# Side-chain requirements of a minibinder for an actinomycete fibronectin type-III domain

A surface of β-strands and loops poses an awkward chemical problem: a binder has to cover small hydrophobic side chains while accommodating the polar backbone and charges between them. The site on this fibronectin type-III domain-containing protein from Actinomycetes was of that kind, with valines and prolines set among threonines, aspartates and an arginine. All structures and binding effects described here were computational predictions, and no experimental measurements were used.

Target sequence: MTVVKSLDTPPAVGNFDDTVLVQISSASYTEGVPEVGVTFVAPTSGRVLITIGGGLRDNGANATRVFMAPQVFEDDSDGTVVLSPTVGQYGIGSAGEQSEFMYYSRTSLLSDLTPGRVYYARVMHQTSNTPGSPTADIACREITVSPA

Starting 65-residue minibinder: MSYSEEFIQRFIDGLEKIFPKSALADLENLSEDNAEFKRLVESFLAWIPDVDEDDLIEALLERAQ

Modelled complex:
Amino acid sequence: MTVVKSLDTPPAVGNFDDTVLVQISSASYTEGVPEVGVTFVAPTSGRVLITIGGGLRDNGANATRVFMAPQVFEDDSDGTVVLSPTVGQYGIGSAGEQSEFMYYSRTSLLSDLTPGRVYYARVMHQTSNTPGSPTADIACREITVSPA
Amino acid sequence: MSYSEEFIQRFIDGLEKIFPKSALADLENLSEDNAEFKRLVESFLAWIPDVDEDDLIEALLERAQ
């Protein structure tokens, strides 16, 4: 096995997808297609920094706020949820009335993980409402996890 | 014995949920050919610095028996 430890900094892990999700309308958090997530191992501290990002817009036709937030599981997406997506904590959201993509990012601390255990983190998204003619889009979904 | 055995066993428990038993039994091929496995092992060794790679390898081989 070849390890890139020559920089003396534990590597962050992450995932990115440039598929534009168009006309999203779920007012409950969902993972989208493709799913954007990363499997990681909890460090000895039991703490990680999670950074999520994406471009959000409502195209102006029906002012709909767009939200993203991380969700974290033990092991894989069938495992126990250790972080649920929420609007206010760990998440990002559009301001509304955004006809063009605006790019947002947020870093948050997740504590009390079990050192050495495998976890799965993914970005989730939702909208503020479910209009009959959905206008909300998300681009460039990204997540990174680094030891804290 | 060492604190690292506990970390190793937790990690292997997680790997067994991600990779089929037959893949883990063929550790040489998995180590050479599977990018996700390589990344997870690299992350484990980097993020859990108390663990010796040789001890992880021995534990993986023992589980395959």
């Amino acid at each position: 096995m070849t390890v890139v430890k020559s920089l003396d900094t534990p590597p962050a892990v992450g995932n990115f997808d440039d598929t534009v999700l168009v006309q999203i309308s779920s007012a409950s958090y969902t993972e989208g297609v493709p799913e954007v997530g990363v499997t990681f191992v909890a460090p000895t501290s039991g703490r990680v920094l999670i950074t999520i990002g994406g471009g959000l817009r409502d195209n102006g036709a029906n002012a709909t706020r767009v939200f993203m937030a991380p969700q974290v599981f033990e092991d894989d997406s069938d495992g126990t949820v250790v972080l649920s997506p929420t609007v206010g904590q760990y998440g990002i959201g559009s301001a509304g009335e955004q006809s063009e993509f605006m790019y947002y990012s947020r870093t948050s601390l997740l504590s009390d993980l079990t050192p050495g255990r495998v976890y799965y983190a993914r970005v989730m998204h939702q909208t503020s409402n479910t209009p009959g003619s959905p206008t909300a889009d998300i681009a460039c979904r990204e997540i990174t996890v680094s030891p804290a | 014995m060492s604190y690292s055995e506990e970390f190793i066993q937790r990690f292997i428990d997680g790997l067994e949920k991600i990779f089929p038993k037959s893949a883990l039994a063929d550790l040489e091929n998995l180590s050479e050919d599977n990018a996700e496995f390589k990344r997870l092992v690299e992350s484990f060794l980097a993020w859990i610095p108390d663990v010796d790679e040789d001890d992880l390898i021995e534990a993986l081989l023992e589980r395959a028996q």

In the starting model, the binder's helix 1 laid Phe7 and Arg10 against the target loop around Pro115, while binder Phe11 covered target Val41 and Val118, and binder Lys17 formed a salt bridge with target Asp75. Helix 4 brought binder Arg39, Leu40 and Phe44 to the target strand running from Thr39 to Val41. Binder Trp47 sat among target Pro11, Val13, Phe40, Val41, Pro43, Val145, Ser146 and Pro147.

A script chose the substitutions, all in the binder. Each mutant was made from the running best, initially the starting design, and compared with it.

## Helix 4 and the segment beyond it

Glu36Arg/Ile48Val had a strongly negative predicted effect. Binder Glu36, in helix 4, had only grazed target Thr39, whereas Ile48, in the following loop, had rested against target Pro43, Thr44 and Gly116. The mutant could not be placed reliably on the target. A charge reversal and the loss of a methyl group came together, so this comparison could not separate them.

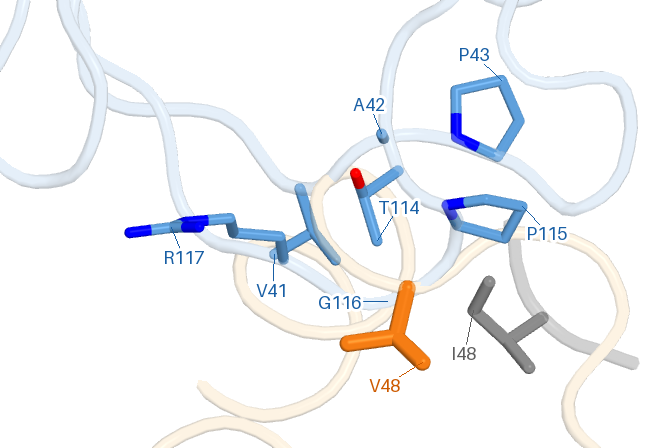
Ile48Val laid onto the earlier pose near target Val41, Pro43 and Gly116, with the old side chain gray, the new one orange and target residues blue. Dashes in these pictures mark polar contacts in a single prediction; the text follows the consensus of the predictions, so the two can differ.

Asp50Glu underperformed by a wide margin in silico and left the binding geometry uncertain. This binder loop residue had made no consistent target contact, and the substitution kept its charge, so the contacts did not explain the result. Aspartate often stabilizes turns through local hydrogen bonds, which the longer glutamate may have failed to reproduce.

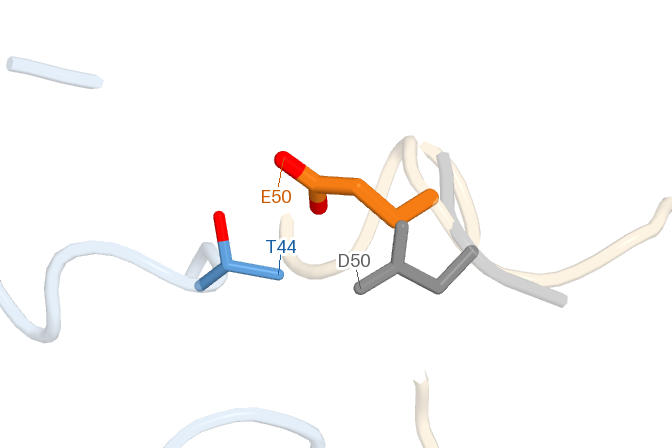
Asp50Glu laid onto the earlier pose, beside target Thr44.

For Phe44Asp, the predicted effect was also strongly negative. The phenyl ring on binder helix 4 had covered target Val41, and no dependable complex emerged without it. A carboxylate is costly to strip of water and offers a valine little in return, which probably made it a poor fit here.

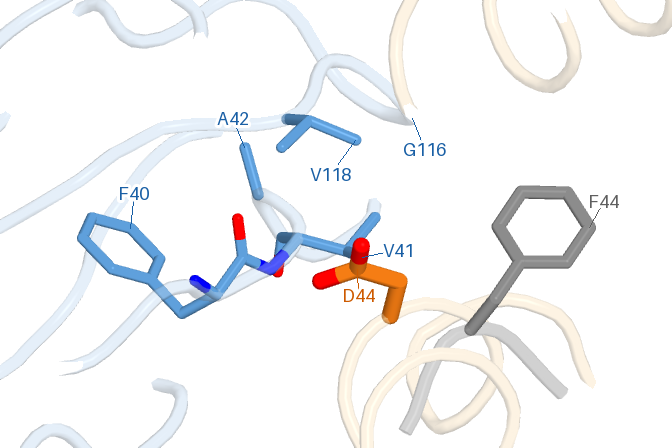
Phe44Asp laid onto the earlier pose, near target Phe40, Val41 and Val118.

Glu53Asp underperformed heavily in silico. Glu53, in binder helix 5, had touched target Met1, and the mutant had no well-defined position on the target. Shorter reach or aspartate's weaker preference for helices may have contributed, although such a peripheral contact hardly accounted for so large a change. The starting design remained the running best.

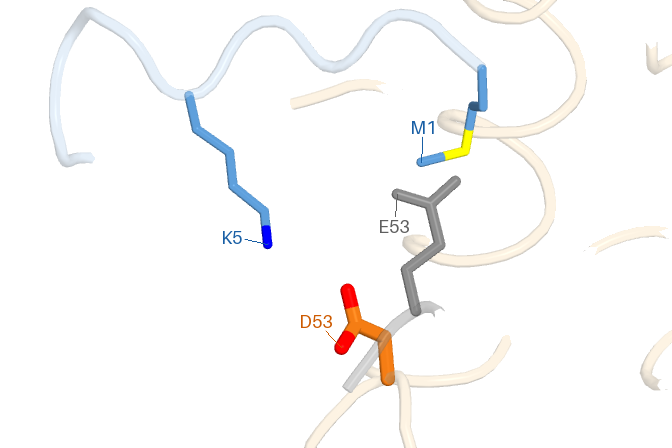
Glu53Asp laid onto the earlier pose, near target Met1 and Lys5.

## Helix 3 and the contacts along the target's strands

Leu30Phe outperformed the running best in silico and was carried forward. Neither side chain at this position in binder helix 3 made a lasting target contact. Elsewhere, binder Arg10 gained contact with target Arg117 and binder Leu40 with target Phe40, while binder Ile48 lost touch with target Gly116. The larger ring may have altered packing within the binder and so adjusted how its helices met the target.

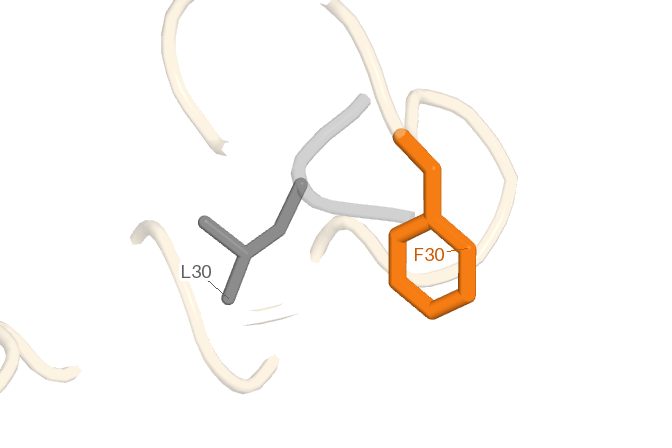
Leu30Phe with the old binder laid onto the new pose, and no target residue near enough to draw.

The predicted effect of Leu40Phe was strongly negative. Leucine, on binder helix 4, had fitted against target Thr39 and Phe40, but the aromatic replacement gave no trustworthy binding mode. Both residues are hydrophobic, so the likelier difficulty was the size and shape of a rigid ring against the strand.

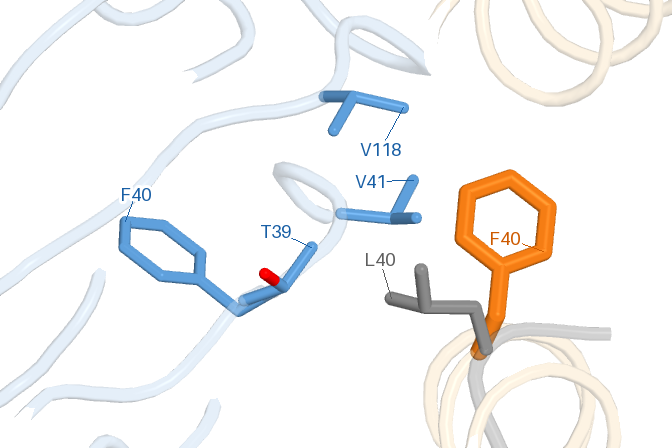
Leu40Phe beside target Thr39, Phe40, Val41 and Val118.

Phe11Leu underperformed severely in silico, with the binder's placement unresolved. In the running best, Phe11 of helix 1 had spanned target Val41 and Val118, and its backbone had hydrogen-bonded to that of target Gly116. Leucine preserved the hydrophobic character but probably lacked the breadth to cover both valines.

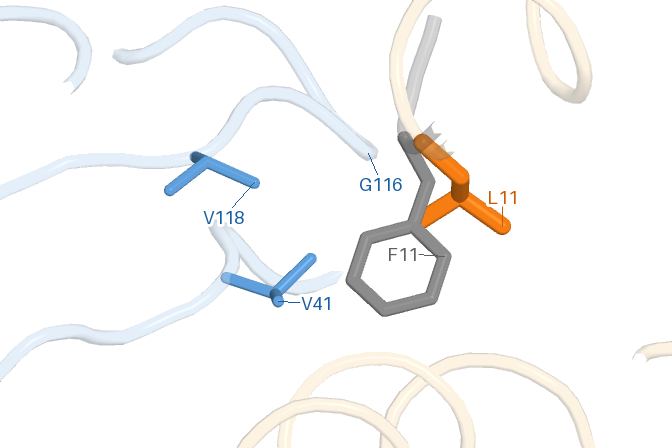
Phe11Leu laid onto the earlier pose, near target Val41, Gly116 and Val118.

With Arg39His, the predicted effect was negative. Arginine had reached from binder helix 4 to lie against target Val13 and hydrogen-bond to the backbone of target Thr39. Histidine kept neither interaction, presumably because it was too short. Binder Trp47 also lost target Val13, and new contacts from binder Ile18 to target Val118 and binder Ile48 to target Gly116 evidently did not compensate.

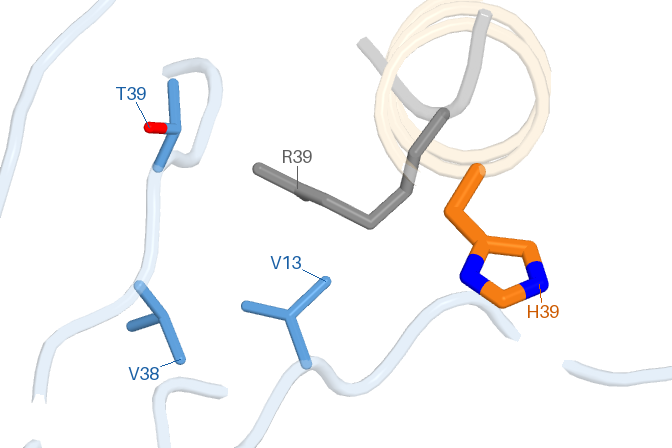
Arg39His near target Val13, Val38 and Thr39.

Gly14Ala had a large negative predicted effect, and no convincing complex was obtained. The glycine in binder helix 1 had lain just within reach of target Asp75 and Val118. Alanine usually favors a helix more than glycine does, so the result suggested that even a methyl group obstructed close packing here.

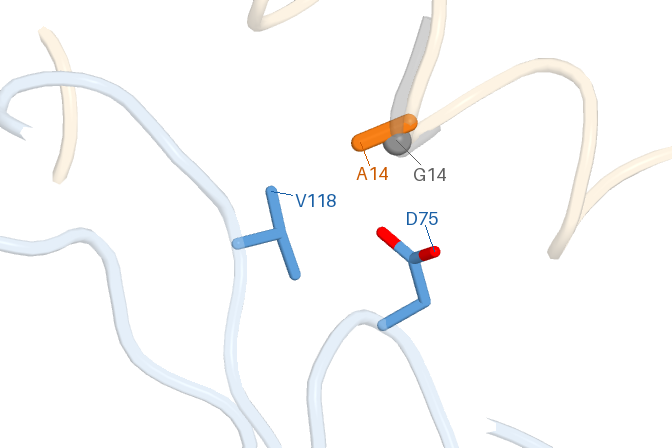
Gly14Ala near target Asp75 and Val118.

Glu36Gln underperformed in silico. In the running best, binder Glu36 formed a hydrogen bond to target Thr39. Glutamine kept that bond, and binder Ile48 regained contact with target Gly116, so no lost contact explained the decline. The negative charge may have mattered, either by strengthening the hydrogen bond or by stabilizing the binder itself.

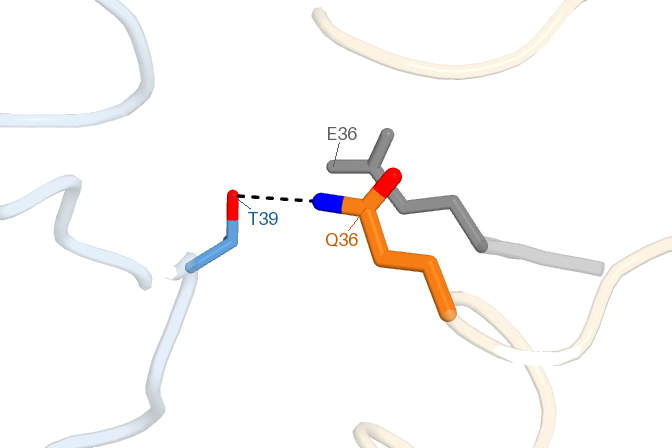
Glu36Gln beside target Thr39.

Arg10Lys/Glu36Arg fell far short of the running best in silico and had no reliable bound arrangement. Binder Arg10 had stretched along target Thr114, Gly116 and Arg117 and hydrogen-bonded to the backbone of target Pro115. Lysine lacks its flat, multiply donating guanidinium group, while arginine at binder position 36 removed the acidic partner of target Thr39. Either change could have been responsible.

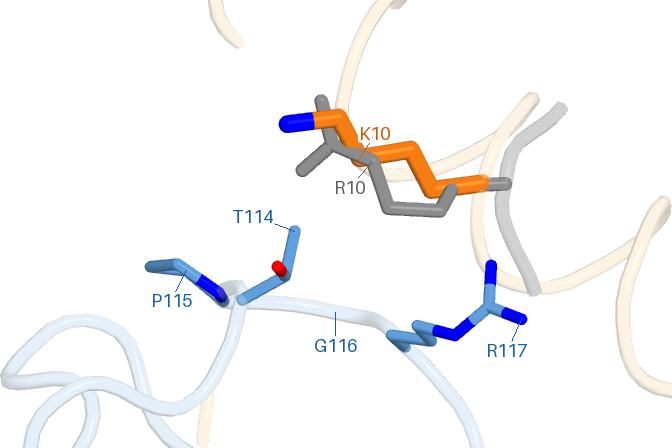
Arg10Lys near target Thr114, Pro115, Gly116 and Arg117.

For Leu40Thr, the predicted effect was strongly negative, and the model no longer settled on a binding mode. Threonine is shorter, more polar and less suited to a helix than the binder leucine that had met target Thr39 and Phe40. Together with the phenylalanine result, this suggested a narrow preference for a medium-sized aliphatic side chain. The Leu30Phe design remained the running best.

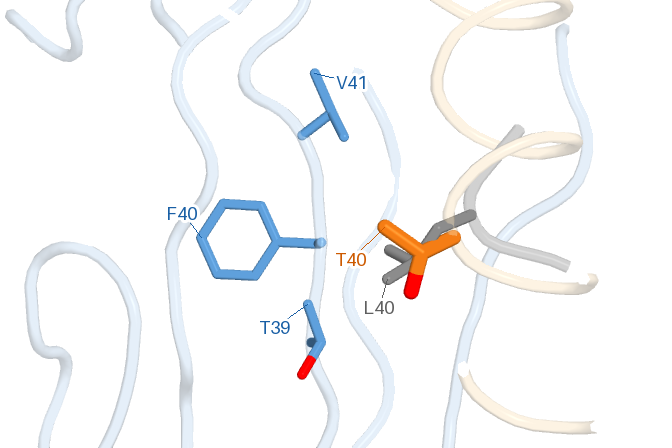
Leu40Thr beside target Thr39, Phe40 and Val41.

## Helix 1 and the margins of the site

Phe7Leu outperformed by a wide margin in silico and became the running best. Both side chains, near the start of binder helix 1, rested on target Pro115, so the contacts did not account for the gain. Leucine may have fitted the proline-bearing loop more easily or supported the helix better. The same exchange had been costly at binder position 11, where the ring had a broader surface to cover.

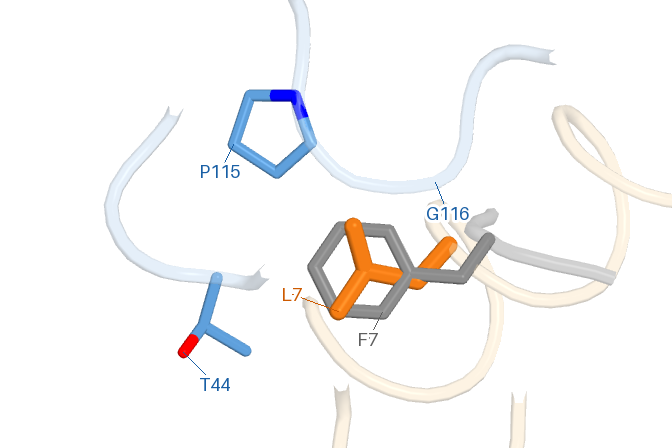
Phe7Leu near target Thr44, Pro115 and Gly116.

Ile48Val, this time alone, was neutral in silico and was not retained. The shorter binder side chain kept target Pro43 but lost Thr44. Binder Trp47 gained a backbone hydrogen bond with target Thr44, while binder Phe11 lost its bond with target Gly116. This tolerance pointed to Glu36Arg as the likelier liability in the first mutant, although the background had since changed.

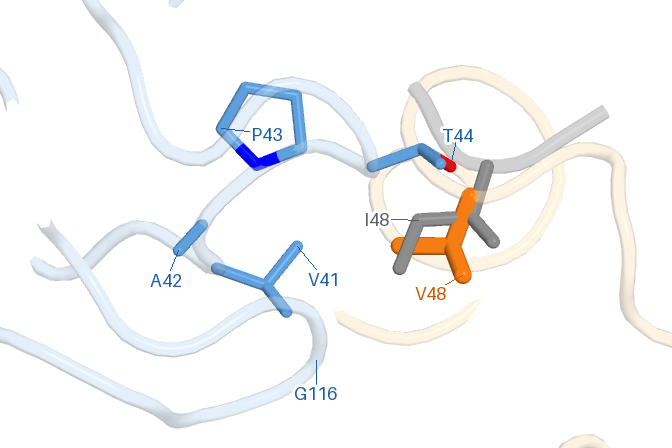
Ile48Val near target Pro43, Thr44 and Gly116.

The predicted effect of Ser43Arg/Phe44Gly was strongly negative, leaving the complex poorly defined. In binder helix 4, Ser43 had brushed target Val13 and Val41, and Phe44 had covered Val41. The pair put a bulky charge beside hydrophobic residues and swapped a ring for a helix-weakening glycine. The result agreed with Phe44Asp but could not be assigned to either substitution.

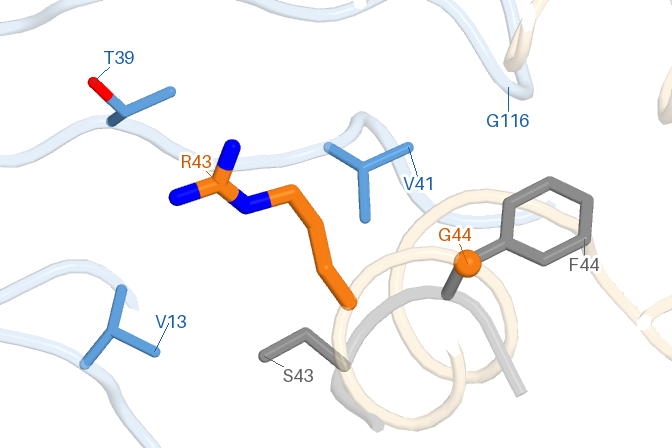
Ser43Arg/Phe44Gly laid onto the earlier pose, near target Val13, Thr39 and Val41.

Ile18Leu performed about as well as the running best in silico and was not kept. Isoleucine, in binder helix 1, had made only glancing contact with target Thr39, Asp75 and Val118, and leucine added an equally light touch on Asp76. Binder Glu36 lost its hydrogen bond to target Thr39 without apparent cost, suggesting that the bond was not what made glutamate preferable there.

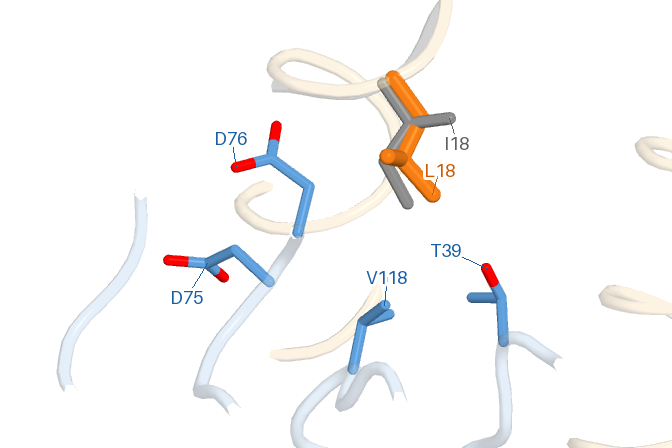
Ile18Leu near target Thr39, Asp75, Asp76 and Val118.

Gly14His underperformed sharply in silico. It put an imidazole ring where the binder's glycine had skimmed target Asp75 and Val118, and the binder could no longer be positioned with confidence. As with alanine, the simplest inference was that there was no room for a side chain.

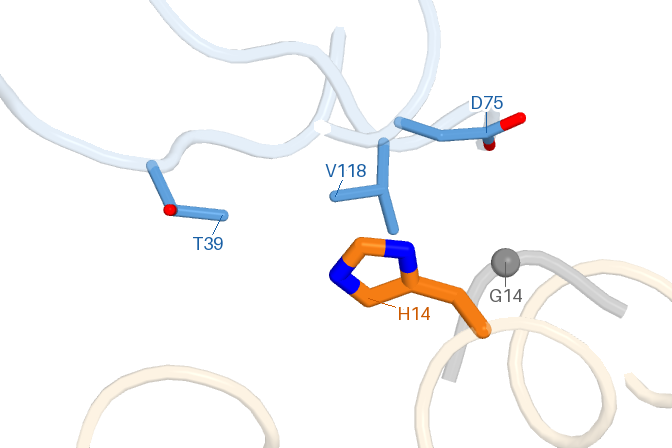
Gly14His near target Thr39, Asp75 and Val118.

Ile57His had essentially no predicted effect, and the running best was unchanged. Isoleucine in binder helix 5 had made a faint contact with target Met1, which histidine did not maintain. That touch apparently contributed little, and the position accepted a more polar residue.

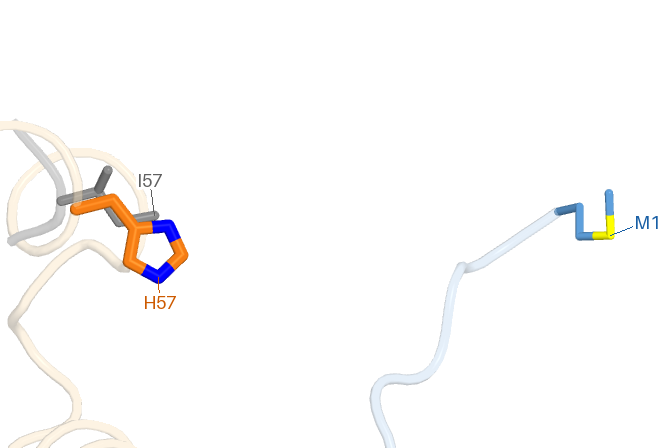
Ile57His near target Met1.

For Ile18Leu/Leu24Phe, the predicted effect was positive, and both substitutions were carried forward. Binder Leu18 again made light contact with target Thr39, Asp75, Asp76 and Val118. Position 24, in binder helix 2, had no persistent target contact with either side chain. Because Ile18Leu alone had been neutral on the same background, the gain probably came from Leu24Phe or from the combination, perhaps through packing within the binder.

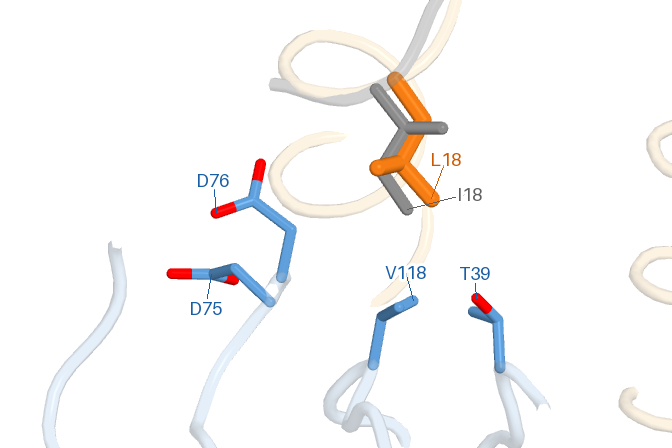
Ile18Leu near target Thr39, Asp75, Asp76 and Val118.

## The interface as a whole

The best design overall carried Phe7Leu/Ile18Leu/Leu24Phe/Leu30Phe. It far outperformed the starting design in silico, and its interface was predicted with confidence.

Final sequence: MSYSEELIQRFIDGLEKLFPKSAFADLENFSEDNAEFKRLVESFLAWIPDVDEDDLIEALLERAQ

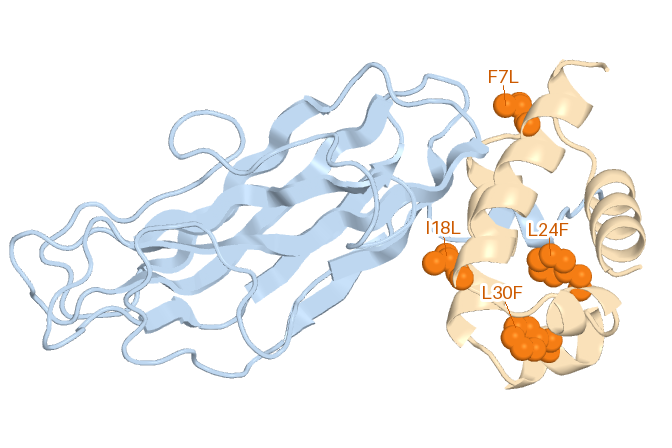
The final complex, with the target pale blue, the binder pale orange and the side chains that differ from the start shown as orange spheres.

The predictions favored hydrophobic coverage of target Val41 and Val118, supplied by phenylalanines at binder positions 11 and 44. They favored leucine at binder position 40, against target Thr39 and Phe40, and at position 7, against target Pro115. Binder Trp47 made the most extensive contacts, including a hydrogen bond to the backbone of target Pro11, but was never substituted. Beside it, binder position 48 accepted isoleucine or valine against target Pro43.

Around this center, long polar side chains reached the target's backbone: binder Arg39 at target Thr39, and binder Arg10 at target Pro115. Only Arg39 was tested alone. The salt bridge from binder Lys17 to target Asp75 also persisted untested, despite the like charge of target Arg117 nearby. Away from the contact surface, the predictions favored phenylalanine at binder position 30 and, alongside Leu18, at position 24.

The changes to avoid in the binder, on these predictions, were adding a side chain at Gly14, shrinking Phe11 or Arg39, placing a charge at Phe44, making Leu40 aromatic or polar, and removing the acid at Glu36. Even exchanging one acid for the other at Asp50 or Glu53 was strongly disfavored, so having little contact with the target did not make a position safe to change.